# Tuning a minibinder against a BRO1 domain-containing protein

The target is a BRO1 domain-containing protein from Euteleostomi.

Target sequence: MSPSMLSMLIKMTLAQAQECLFEKIALSGIRNEFFSLLKMAHEAAKVGDTYHQVHQSMSQTPIKDNVPFFWSTMAQVKTNHYRSLAHYFLATALLDHQRKSSSR

Starting minibinder: EEEEEEEKSEKEEKEKKELKKQLRKELRESKKVMKRAVALAEDDDDDESHPEFIKRKFKAFEKFAKEVEELLD

Folding the sequences together gives this model.
Amino acid sequence: MSPSMLSMLIKMTLAQAQECLFEKIALSGIRNEFFSLLKMAHEAAKVGDTYHQVHQSMSQTPIKDNVPFFWSTMAQVKTNHYRSLAHYFLATALLDHQRKSSSR
Amino acid sequence: EEEEEEEKSEKEEKEKKELKKQLRKELRESKKVMKRAVALAEDDDDDESHPEFIKRKFKAFEKFAKEVEELLD
């Protein structure tokens, strides 16, 4: 097992823990309030970025040939999913903030 | 020349040992974090389906961790 494969497994372990924490926070309720939405955006971005690093590592030979095929696809899907959520929460926060500022 | 090649090989083996130690540590720490998340979800529930979602993620992690431990052996 190469050092690069070991480093990838560390990142994948971290990504799953970060994902579980994000889902727990989301389960507690996402308030339509500027700072809460910014926090959700930040947490989603962390998960997405970690899965991105995992996917980049998996795309390199020999790691590509030595991991279950679904791990690479899963990392890519989760990267896109959580990065999209991060953009959604950020956009929602900015629109909510702008709307409240102008409603007066 | 041959000394440099053997020294490079020894550095790689030392790096692998450190990375294996770090990976085992991360598996343990992540398991603790995820167990805490499950426990907190059960305390917050107005809907039992929410704890089941988090529990499924933890179960998937446990399967992943088992596969990693087999690779390390």

Every structure and binding effect described here is computed, not measured.

## The binder's second helix and the target's Glu19 and Trp71

Q: Is K57R/F64Y a gain-of-affinity pair of changes?

A: No, predicted affinity drops sharply, so the starting design remains the template, the best design so far on which each mutant is built. The binder's Lys57 forms a salt bridge with the target's Glu19, while its Phe64 nestles among target Leu9, Met12, Thr13, Gln16 and Trp71. The mutant has no reliable docked structure. A bulkier charged group or a hydroxyl in a largely greasy pocket could be responsible.

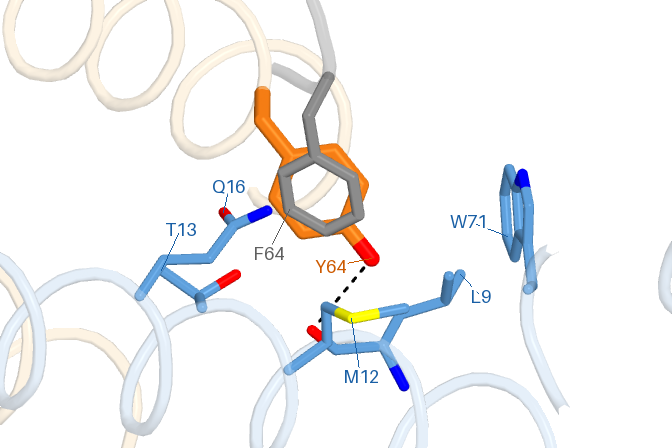
F64Y, with the old side chain in gray, the new one in orange, and target Leu9, Met12, Thr13, Gln16 and Trp71 in blue. Only one of the repeated predictions is pictured each time, with dashes for its possible hydrogen bonds; the description keeps to bonds found in a majority of the models.

## Along both binder helices

Q: Does K16S enhance binding to the target?

A: No, predicted binding is essentially unaltered, and the template stays. The binder's Lys16 rests against target Pro3 and Leu6, whereas serine hydrogen-bonds to the backbone of target Met1. The new bond may roughly repay the lost packing.

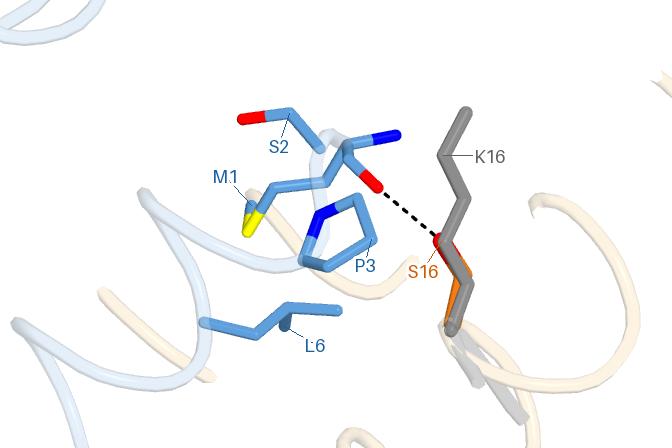
K16S beside target Met1, Ser2, Pro3 and Leu6.

Q: Is the K57T mutant a weaker or stronger partner for the target?

A: Much weaker, by prediction, with no dependable binding mode. Besides pairing with target Glu19, the binder's Lys57 lies along target Glu23. Threonine is short and neutral, so it probably loses the attraction to these acids, a cost that seems to outweigh any relief from the like charge of target Lys78 nearby.

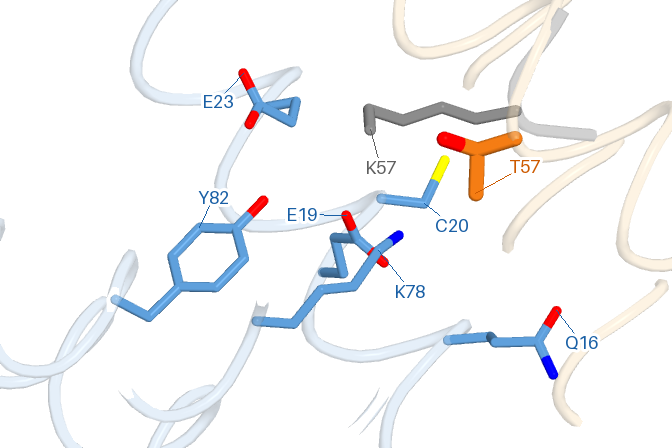
K57T laid onto the template's pose, near target Glu19, Glu23 and Lys78.

Q: Is E12A a gain-of-affinity substitution?

A: No, it greatly reduces computed affinity. The binder's Glu12 leans on target Pro3, and with alanine the complex is no longer modelled with confidence. That modest contact does not readily explain so large a loss.

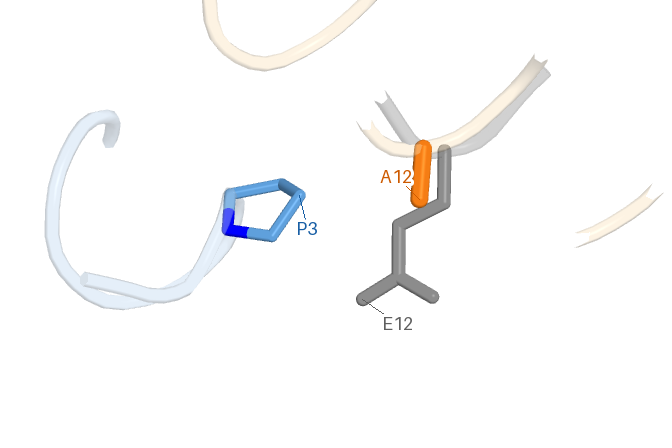
E12A next to target Pro3.

Q: Does E15K/L19M/L27G/E67Y enhance binding?

A: No, predicted binding falls steeply, and no clear docking emerges. In the template, binder Glu15 and Leu19 meet target Pro3, with Leu19 also reaching target Leu6. Binder Leu27 sits on target Thr13, and binder Glu67 grazes target Trp71. Glycine could both remove packing and loosen the first helix, but the changes cannot be judged separately.

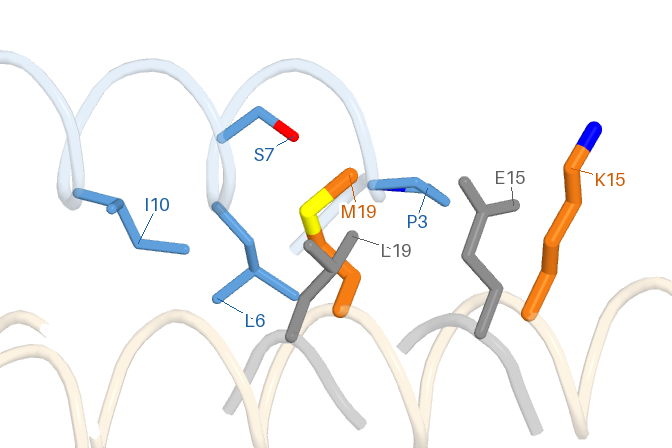
L19M and E15K laid onto the template's pose, with target Pro3, Leu6, Ser7 and Ile10.

## Around the target's Thr13 and Trp71

Q: Does L27R make a weaker or stronger partner?

A: A far weaker one, the prediction suggests. The binder's Leu27 covers target Thr13, and the arginine mutant finds no convincing placement. A long, charged side chain probably fits poorly where a compact hydrophobic one packs. Losing this leucine may also have hurt the mutant containing L27G.

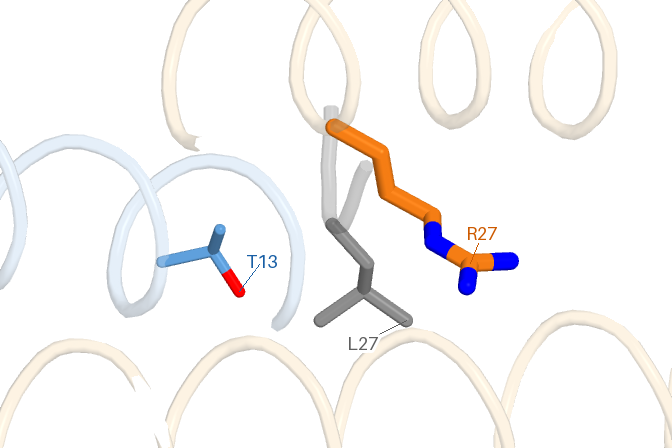
L27R beside target Thr13.

Q: Is K57R/F64T a gain-of-affinity combination?

A: No, modelled affinity is far lower and the binder's position becomes uncertain. Threonine is probably too small to replace the binder's Phe64 between target Leu9, Met12 and Trp71. Arginine keeps the charge of binder Lys57 but may meet target Glu19 at a poorer angle. Both mutants carrying K57R also alter position 64, so arginine's own effect is unknown.

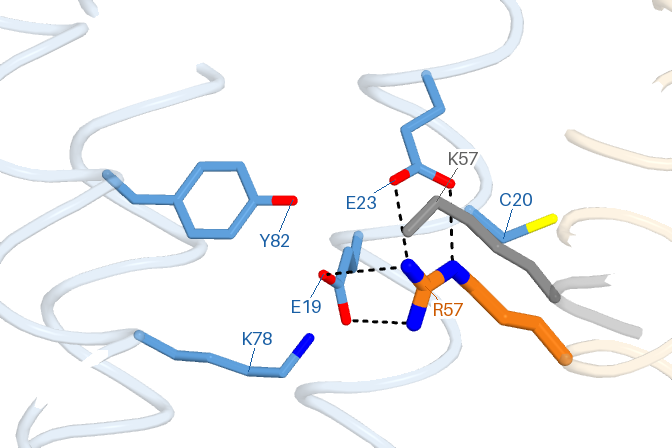
K57R among target Glu19, Cys20, Glu23, Lys78 and Tyr82.

Q: Does E67F enhance binding to the target?

A: Yes, it enhances predicted binding, and this mutant becomes the template. Where the binder's Glu67 only brushes target Trp71, Phe67 settles against both Trp71 and target Pro68. Aromatic rings pair well with tryptophan and proline, so the gain plausibly comes from covering a nonpolar patch that glutamate leaves mostly unused.

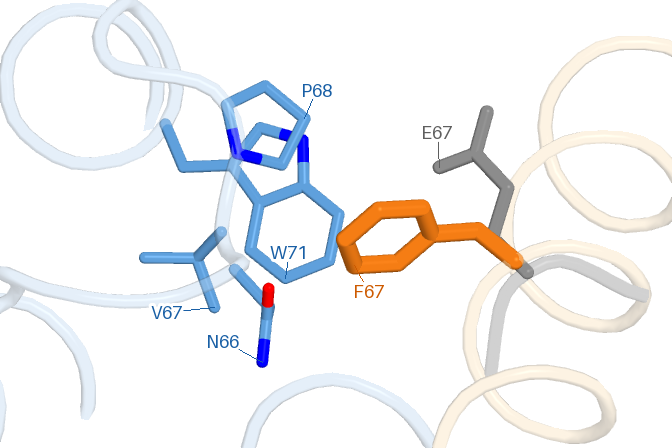
E67F with target Asn66, Val67, Pro68 and Trp71.

## The target's first helix and amino terminus

Q: Is L23F/L71K a weaker or stronger partner?

A: Much weaker than the new template, as computed, and without a trustworthy bound structure. The binder's Leu23 fits against target Leu9 and Ile10, and its Leu71 against target Met1. Phenylalanine may crowd the first site, while lysine brings a charge to a hydrophobic contact at the second.

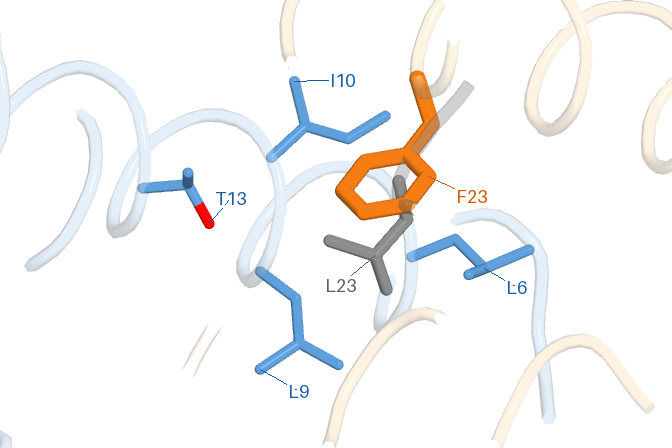
L23F facing target Leu6, Leu9, Ile10 and Thr13.

Q: Does L23F/L71F bring a gain in affinity?

A: No, predicted affinity again drops heavily, with no settled docking. This time binder position 71 stays hydrophobic, so a charge beside target Met1 cannot explain both results. The shared L23F is the natural suspect, perhaps too bulky against target Leu9 and Ile10, although position 71 might tolerate neither replacement.

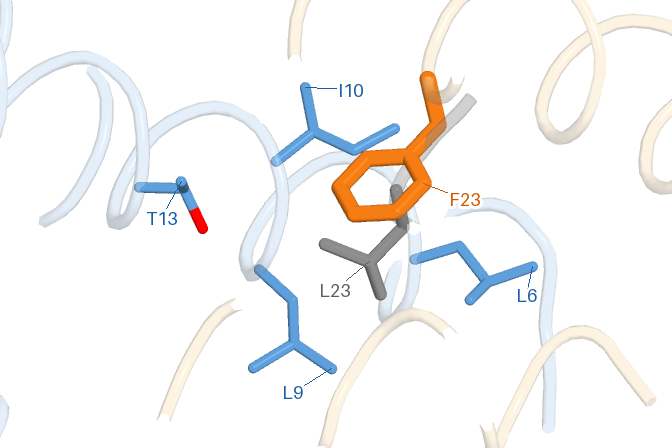
L23F in this pairing, with target Leu6, Leu9, Ile10 and Thr13.

Q: Does the S30I mutant enhance binding?

A: No, it strongly reduces predicted binding, and the complex cannot be modelled reliably. The binder's Ser30 makes only glancing contact with target Thr13 and Ala17. Light contact need not mean spare room: the helices may pass too closely here to admit a branched isoleucine.

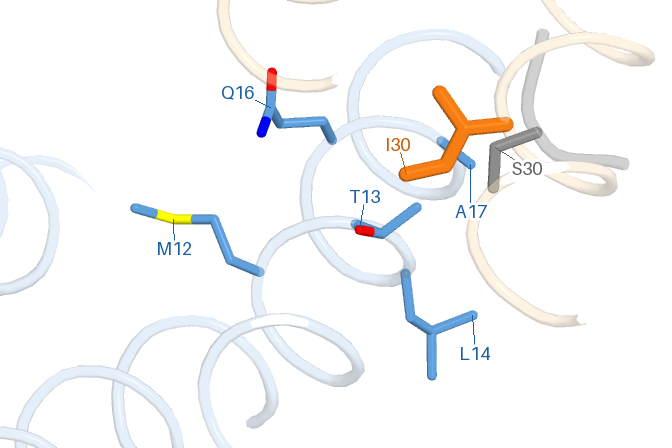
S30I laid onto the template's pose, near target Thr13, Gln16 and Ala17.

Q: Is E1S/K16S a weaker or stronger partner for the target?

A: Stronger, it appears from the prediction, and both changes join E67F in the template. Binder Ser16 again trades packing against target Pro3 and Leu6 for a hydrogen bond to the backbone of target Met1. Binder position 1 has no lasting target contact before or after. Since K16S alone is about neutral in the starting design, the contacts do not explain why the pair helps here.

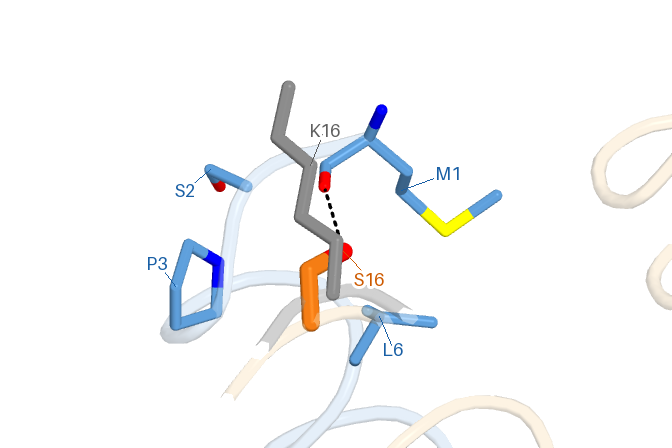
K16S in this pairing, with target Met1, Ser2, Pro3 and Leu6.

Q: Is K8L a gain-of-affinity substitution?

A: No, computed affinity is about the same, and the change is not kept. Neither lysine nor leucine at binder position 8 engages the target consistently, so the added hydrophobic surface presumably has nothing to cover.

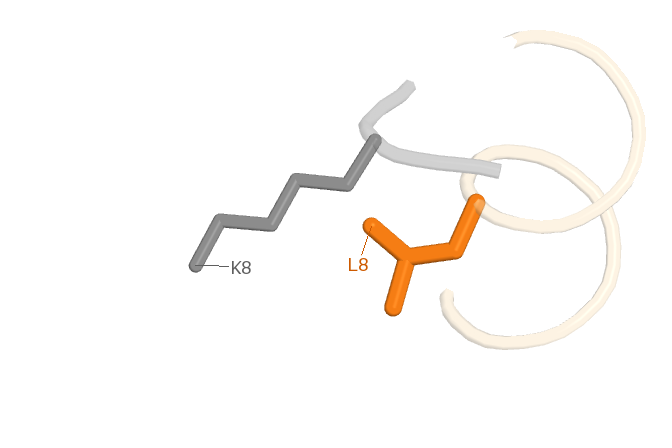
K8L, with no target residue close enough to be drawn.

## The helical face from the target's Met1 to Leu27

Q: Does L19F/A41V/F64V/L72V enhance binding?

A: No, predicted binding is far poorer, with no credible bound arrangement. In the template, binder Leu19 lies against target Pro3, Leu6 and Ile10, and binder Phe64 fills its pocket. The binder's Leu72 skims target Met1 and Leu6, while its Ala41 makes no stable contact. Crowding at position 19 or a cavity at 64 could each do harm, but this mutant cannot separate them.

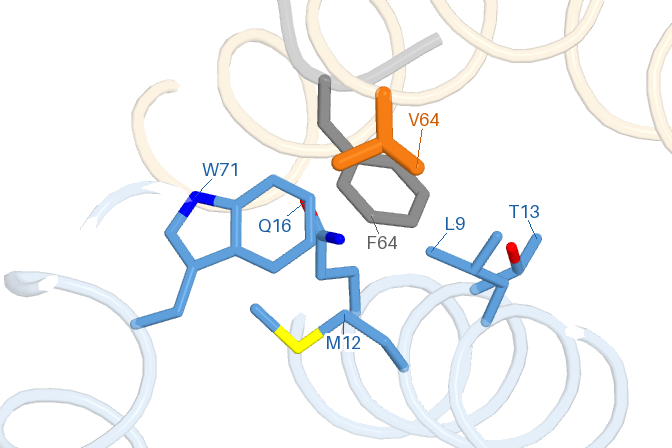
F64V laid onto the template's pose, among target Leu9, Met12, Thr13, Gln16 and Trp71.

Q: Is F64V on its own a weaker or stronger partner?

A: Far weaker in the prediction, again lacking a well-defined complex. Valine is hydrophobic, but probably cannot span target Leu9, Met12, Thr13, Gln16 and Trp71 as the ring of binder Phe64 does. This change alone would be enough to sink the preceding mutant, though that does not clear its companions.

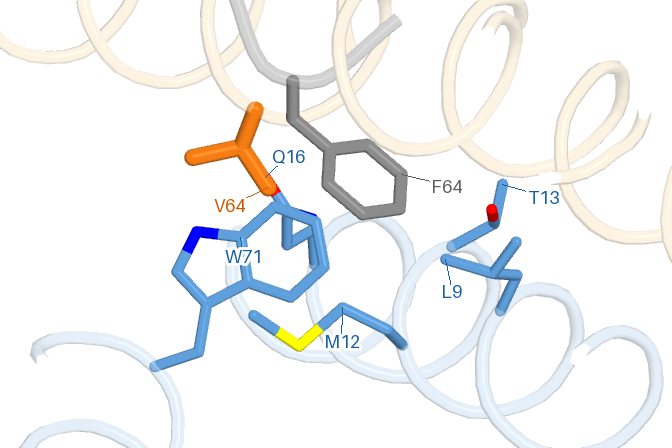
The lone F64V change laid onto the template's pose, with target Leu9, Met12, Thr13, Gln16 and Trp71.

Q: Is K20E/F53V/I54L/L72I a gain-of-affinity combination?

A: Yes, predicted affinity improves, and all four changes enter the template. Binder Leu54 keeps isoleucine's contacts with target Lys24 and Leu27 and adds target Cys20 and Glu23, perhaps because leucine branches farther from the backbone. Binder Ile72 rests on target Met1, which leucine only skims.

Meanwhile, binder Glu20 has less contact with target Leu6 than lysine does, and binder position 53 makes no persistent contact in either the template or the mutant. Better packing at 54 and 72 is a reasonable explanation, but no change is isolated.

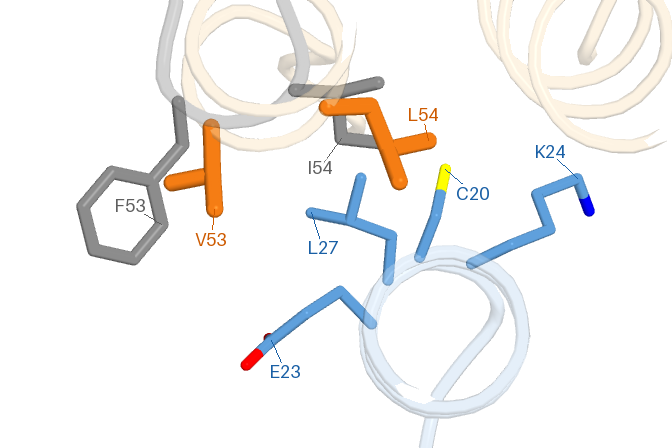
I54L and F53V with target Cys20, Glu23, Lys24 and Leu27.

Q: Does L40I/D44P/A60F/L71I enhance binding to the target?

A: No, it greatly reduces modelled binding and leaves the docking unresolved. Binder Leu40 and Ala60 lightly touch target Lys24 and Gln16, respectively, and binder Leu71 sits against target Met1. The binder's Asp44 lies in a loop without steady contact. Phenylalanine might clash, proline might distort the loop, or the isoleucines might pack differently; the cause remains open.

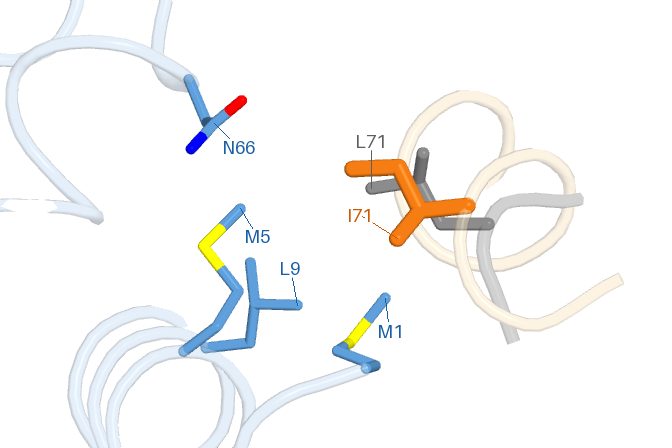
L71I near target Met1, Met5, Leu9 and Asn66.

## The whole interface

The best design carries E1S/K16S/K20E/F53V/I54L/E67F/L72I. It is predicted to bind far better than the starting design, with a confidently modelled interface.

Final sequence: SEEEEEEKSEKEEKESKELEKQLRKELRESKKVMKRAVALAEDDDDDESHPEVLKRKFKAFEKFAKFVEELID

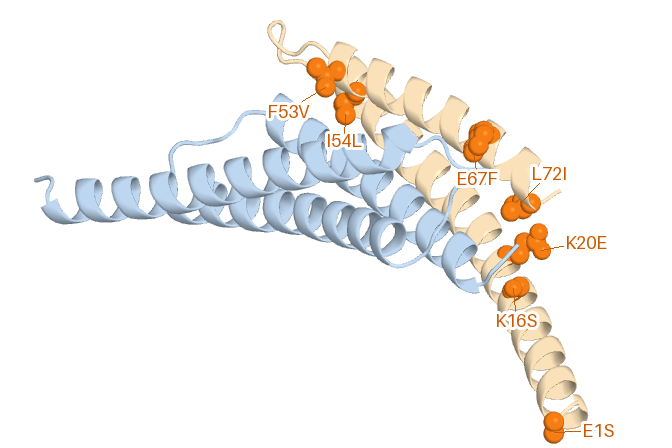
The final complex, with the target in pale blue, the binder in pale orange and side chains that differ from the start as orange spheres.

The predictions favor a binder that lays well-fitted hydrophobic side chains along the target's first helix. Binder Leu19, Leu23, Leu27, Met34, Phe61 and Val68 line the stretch from target Pro3 to Cys20. At the center, binder Phe64 appears to need its large nonpolar ring: valine alone is very costly, and mutants containing tyrosine or threonine there also fare badly.

Around this core, the clearest predicted gain is an aromatic ring at binder position 67, against target Pro68 and Trp71. The predictions also favor a long, positive side chain at binder position 57, where lysine pairs with target Glu19, and keeping binder Glu12 beside target Pro3. Binder Leu54 against target Cys20 through Leu27, and binder Ser16 and Ile72 at target Met1, belong to favorable combinations, though their separate benefits are unproven. Binder Leu71 also covers target Met1 and is best retained.

The predictions argue against shrinking binder Phe64, shortening and neutralizing Lys57, putting arginine at 27 or placing isoleucine at 30, and less directly against phenylalanine at 23. They reward added hydrophobic bulk where the target seems to offer both a matching surface and room to reach it.